# Nanobody substitutions against a predicted Streptomyces transport protein

A glutamate flanked by leucines and other acidic residues marks this largely helical site on a predicted transport protein from Streptomyces. The binder is a nanobody, numbered sequentially rather than by an antibody scheme. No design here has been made or assayed; all structures and outcomes are computed.

Target: MRLRHRSRSSESAEHLKELYADLDELLLSHRDVLKEPQLHYVAYRRIMNVATVRVQPRNRLLVVNLRLDPETVELREGFSRDMRGLGALGIRHGVEVRIGSREDLEQAADLIQRSVEAA

Starting nanobody: DVQLVESGGGLVQPGGSLRLSCAASGRTISDSSVGWFRQAPGKAREFVVAILRGISPKDAVSLEGRFTISRDNAKNTVYLQINSLRPEDTAVYYCASTRRSGGGRVRDPDGLDYWGQGTLVTVSS

That glutamate is target E25, which the nanobody's CDR1 and CDR2 loops both reach, while CDR3 extends to the target's H30–R31 loop. Every substitution is in the nanobody and is made on the running best, initially the starting design.

## Step 1. L52I and R53Y

In CDR2, L52 lies against target E25 and L26, while R53 forms a salt bridge with target D22 near the like-charged target R102. The pair's predicted effect on binding comes out unfavorable. No reliable pose emerges, and altered shape cannot be separated from lost charge.

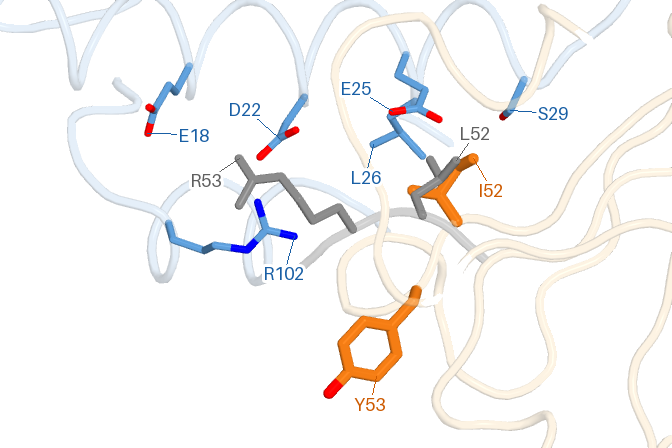
L52I and R53Y near target D22, E25, L26 and R102, with old side chains gray, new ones orange and target residues blue. The close-ups each come from a single predicted structure, whose polar contacts are dashed; the text counts only contacts that most of the models share.

## Step 2. S33G

S33 in CDR1 hydrogen-bonds to target E25. Swapped into the running best, S33G severely impairs predicted binding. The pose becomes uncertain, plausibly because glycine lacks the hydroxyl and loosens the loop.

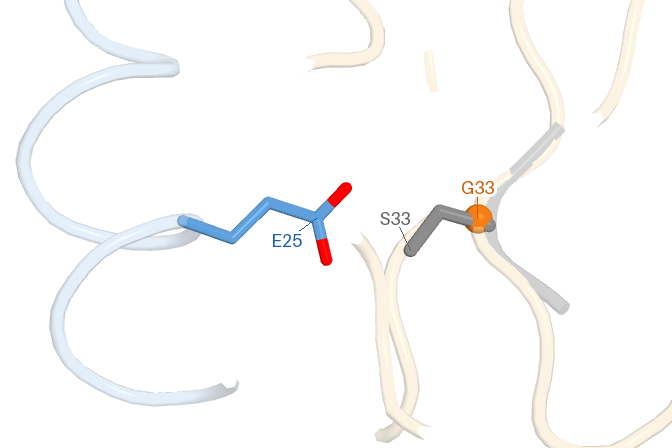
S33G, laid onto the earlier pose, beside target E25.

## Step 3. S101I and R107L

In CDR3, S101 grazes target D22. R107 hydrogen-bonds to the backbone of target S29 and rests against that residue, H30 and the like-charged R31. In silico, affinity falls far below the running best. No dependable pose remains; either hydrophobic replacement may suit these polar surroundings poorly.

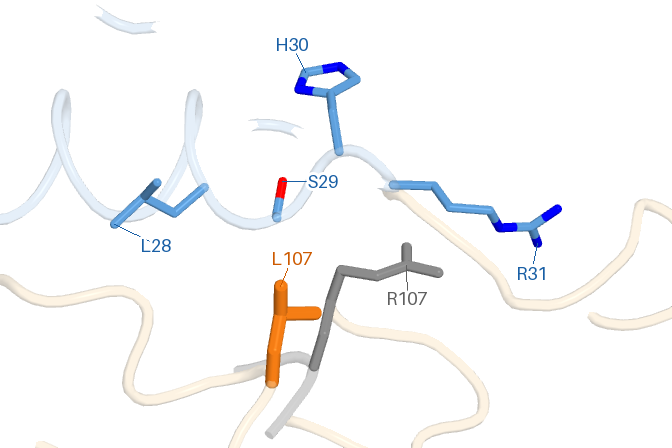
R107L beside target S29, H30 and R31.

## Step 4. T98R and R107Y

T98 in CDR3 only brushes target E25, and R107 lies along target S29–R31. The modelled effect on binding is favorable, and both substitutions are carried forward. R98 forms a salt bridge with target E25, and Y107 contacts target S29 and R31. Elsewhere, binder R53 gains a bridge to target E18, and S101 meets target A21 and D22. Added attraction and relieved repulsion could both contribute.

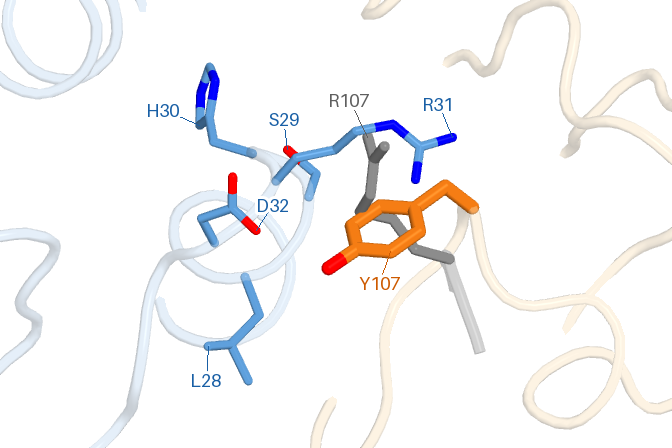
R107Y beside target S29, H30 and R31.

## Step 5. L52K

L52 sits against target E25 and L26. Judged against the running best, L52K confers greatly diminished predicted binding. The model finds no trustworthy pose. Despite the nearby glutamate, a charge is probably costly next to the target's leucine.

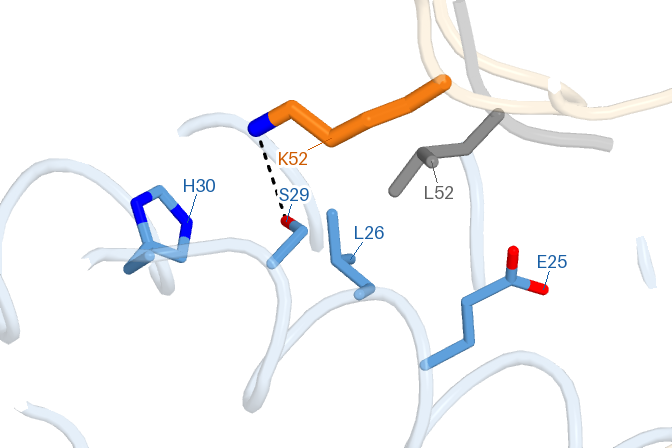
L52K near target E25 and L26.

## Step 6. R53Y and Y107M

R53 bridges to target E18 and D22, while Y107 touches target S29 and R31. The computed effect on binding registers as strongly unfavorable. Placement is unreliable, and losing either the salt bridges or the ring could be responsible.

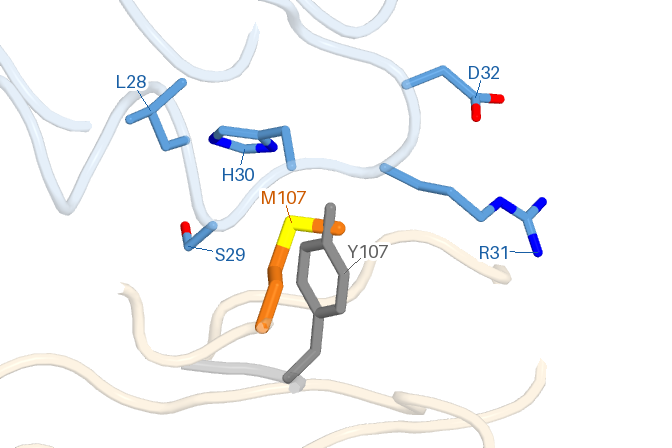
Y107M beside target S29 and R31.

## Step 7. S33Y

S33 donates a hydrogen bond to target E25. Introduced into the running best, S33Y sharply impairs predicted binding. No credible pose results. Since glycine also fares badly, the position seems to need a hydroxyl on a short side chain.

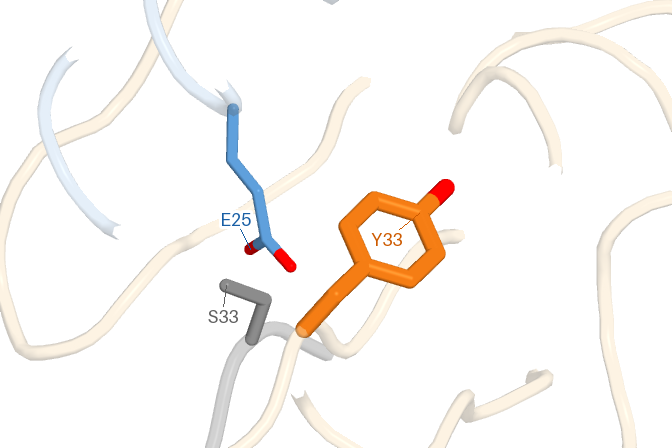
S33Y beside target E25.

## Step 8. R53F

R53 pairs with target E18 and D22, close to target R102. In silico, the variant's affinity declines, so arginine stays. F53 contacts target D22, E25, R102 and L105, and binder R100 picks up a bridge to target D22, but S101 loses its hold on target A21 and D22. The new packing apparently does not repay the lost interactions here.

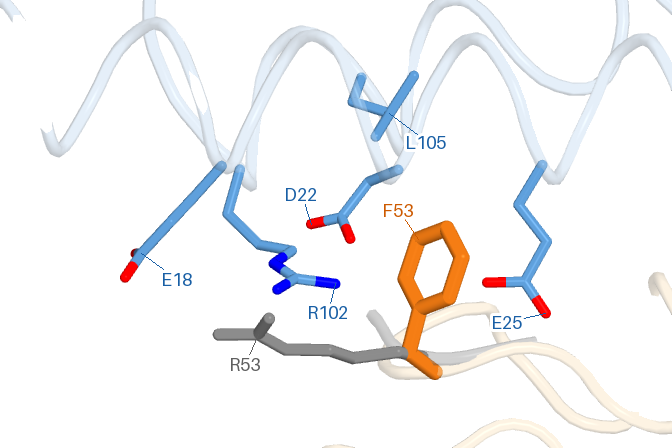
R53F among target E18, D22, E25, R102 and L105.

## Step 9. I55R and V106P

I55 in CDR2 lies against target L105 and A109, and V106 in CDR3 against target S29. The predicted effect on binding is favorable, and both substitutions enter the running best. R55 keeps contact with target A109 and bridges to D110, while P106 touches target E25 and S29. The bridge to target E18 passes from binder R53 to R100. The new charge pair or a stiffer CDR3 may explain the gain.

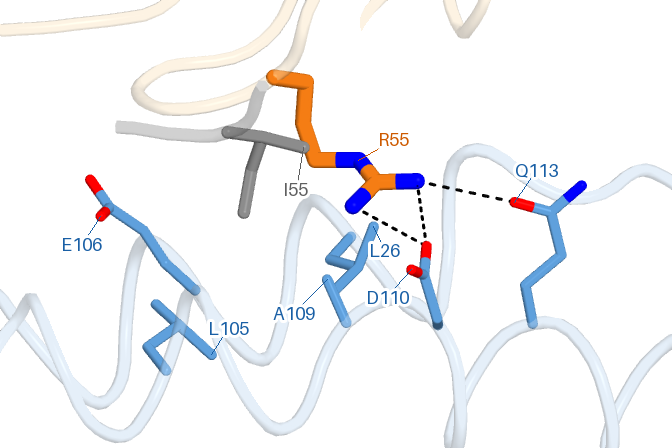
I55R near target L105, A109, D110 and Q113.

## Step 10. S101D and Y107P

S101 lightly touches target E18 and A21, and Y107 rests against target S29 and R31. Relative to the running best, the pair confers much weaker predicted binding. The pose is unresolved. Aspartate may be repelled by the acidic helix, or a second consecutive proline may distort CDR3.

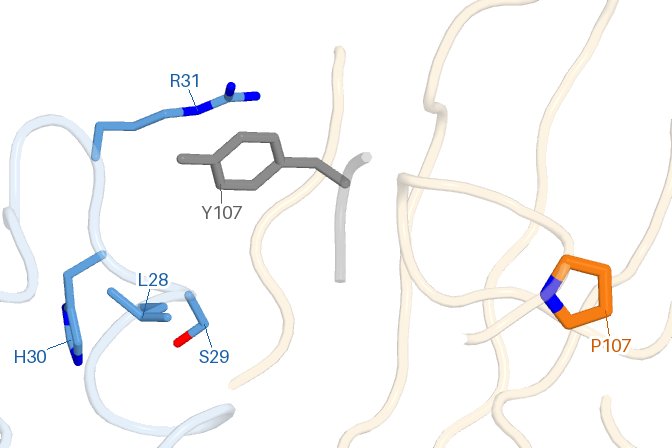
Y107P, laid onto the earlier pose, beside target S29 and R31.

## Step 11. S33Y and G54H

S33 hydrogen-bonds to target E25, and G54 in CDR2 skims target E106. The modelled effect on binding comes out strongly unfavorable. Y33 and H54 make only glancing contact with target E25 and D22, respectively. Binder L52 loses target L26, and R98 its packing against target E25. Crowding is plausible, and S33Y alone was already costly in step 7.

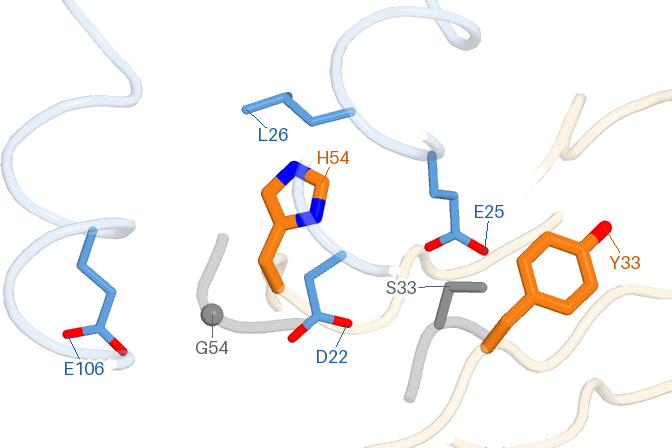
S33Y and G54H near target D22, E25, L26 and E106.

## Step 12. Y107R

Y107 lies against target S29 and R31. Swapped into the running best, Y107R impairs predicted binding. Arginine regains the hydrogen bond to the backbone of target S29, but binder R53 and R100 lose packing against target R102 and E18, respectively. This isolated reversal supports tyrosine, perhaps because it avoids placing a positive charge beside target R31.

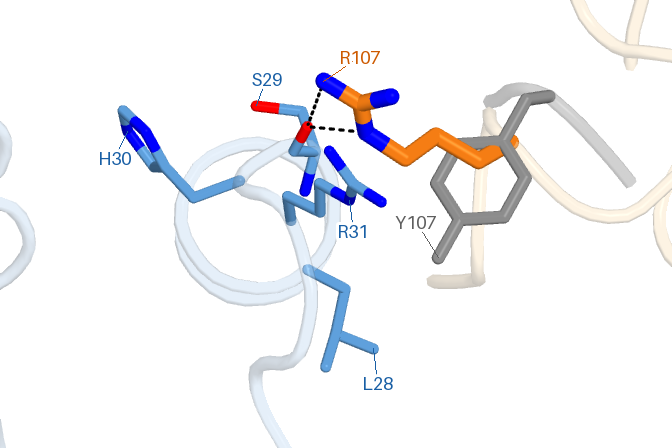
Y107R beside target S29 and R31.

## Step 13. R100W

R100 in CDR3 lies along target E18 and forms a salt bridge with it. In silico, affinity drops steeply. W100 still touches target E18, but the bridge is gone and the pose shifts. A bulky, neutral ring probably fits this acidic patch poorly.

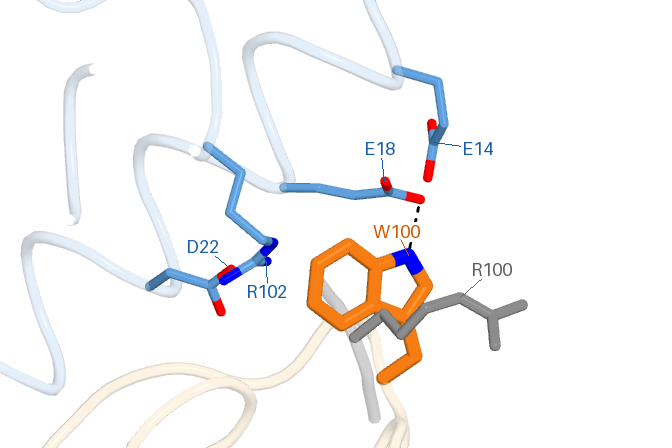
R100W near target E14, E18 and D22.

## Step 14. R53E and R105H

R53 bridges to target D22 and touches target R102. Binder R105 in CDR3 contacts target L28 and hydrogen-bonds to the backbone of target V33. The computed effect on binding is highly detrimental. No reliable pose is found; glutamate may repel target D22, and histidine may be too short to reach the backbone.

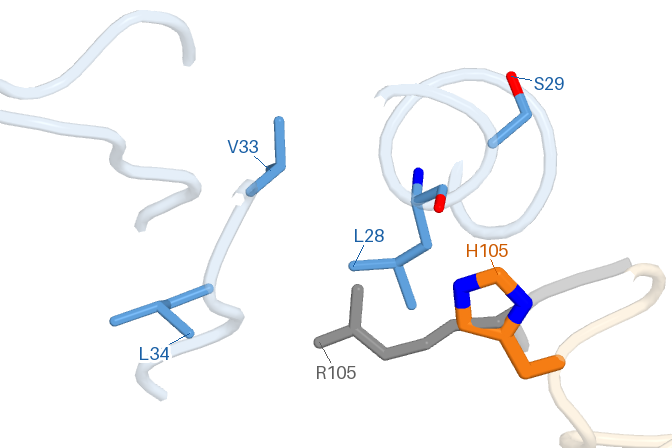
R105H, laid onto the earlier pose, near target L28 and V33.

## Step 15. R53F

R53 still bridges to target D22 beside target R102, but no longer to E18. Judged against the running best, R53F confers improved predicted binding and is carried forward. F53 nestles against target D22, R102, L105 and E106. Binder R98 gains contact with target A21, although R100 loses its bridge to target E18.

The same substitution was unfavorable in step 8, before I55R and V106P. Arginine now has less to lose, and the ring may usefully cover target L105, which position 55 has vacated.

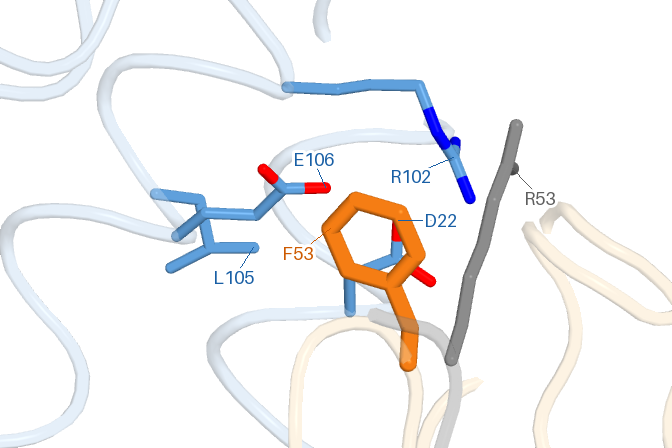
R53F among target D22, R102, L105 and E106.

## Step 16. R55I and R98T

R55 touches target A109, bridges to D110 and hydrogen-bonds to Q113. R98 contacts target A21 and bridges to D22 and E25. The double reversal's predicted effect on binding registers as strongly unfavorable. The pose becomes uncertain, suggesting that at least one of these arginines anchors the complex.

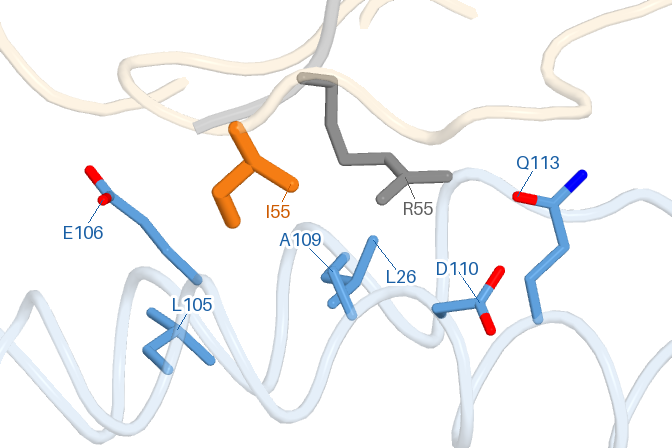
R55I near target A109, D110 and Q113.

## Step 17. P106L

Binder P106 sits against target E25 and S29. Placed in the running best, P106L greatly impairs predicted binding. No dependable pose remains. Leucine may be too long for a space that accepts valine and proline, or may leave the loop too flexible.

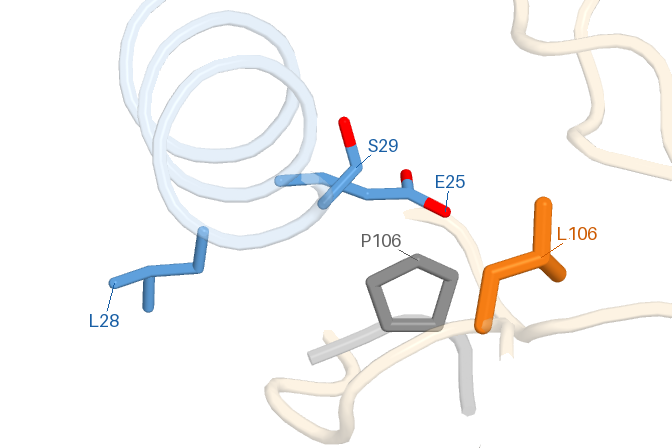
P106L near target E25, L28 and S29.

## Step 18. R98M and G102D

R98 bridges to target D22 and E25, and binder G102 in CDR3 grazes target A21. In silico, affinity falls far below the running best. The nanobody cannot be placed reliably. Both substitutions make CDR3 more negative opposite an acidic helix, a likely cause, though their shares are unknown.

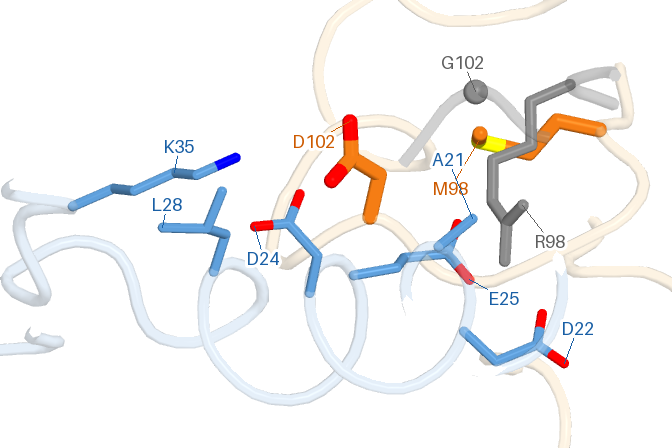
R98M and G102D, laid onto the earlier pose, near target A21, D22, D24 and E25.

## What the predictions favor

The best design comes from step 15 and carries R53F, I55R, T98R, V106P and R107Y. Its modelled interface is confident, and its predicted binding is far better than the starting design's.

Final nanobody: DVQLVESGGGLVQPGGSLRLSCAASGRTISDSSVGWFRQAPGKAREFVVAILFGRSPKDAVSLEGRFTISRDNAKNTVYLQINSLRPEDTAVYYCASRRRSGGGRPYDPDGLDYWGQGTLVTVSS

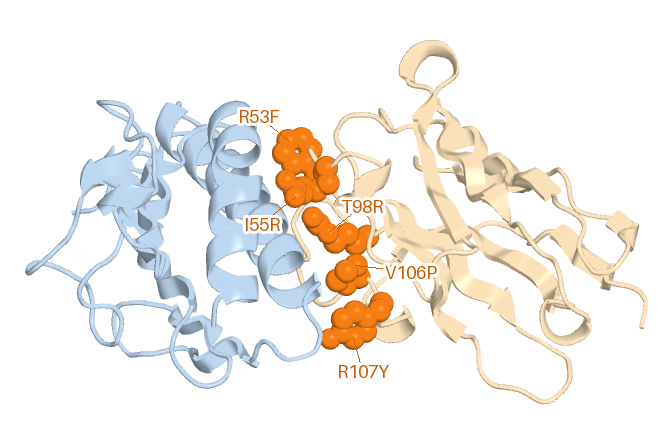
The final complex, with the target pale blue, the binder pale orange and side chains that differ from the start as orange spheres.

The predictions favor surrounding target E25 with a small hydrogen-bond donor at binder position 33, leucine at 52, arginine at 98 and a compact proline at 106. Binder R55 complements target D110, although neither it nor R98 is varied alone. Arginine is preferred to tryptophan at 100, opposite target E18, and binder R105 reaches target L28 and the V33 backbone.

Near the target's own arginines, neutral rings are favored: tyrosine at 107 beside target R31, and phenylalanine at 53 beside target R102 and L105, the latter only with R55 and P106 present.

The predictions disfavor glycine or tyrosine at 33, lysine at 52 and leucine at 106. Added negative charge facing the acidic helix also looks unwise, though it appears only in paired substitutions.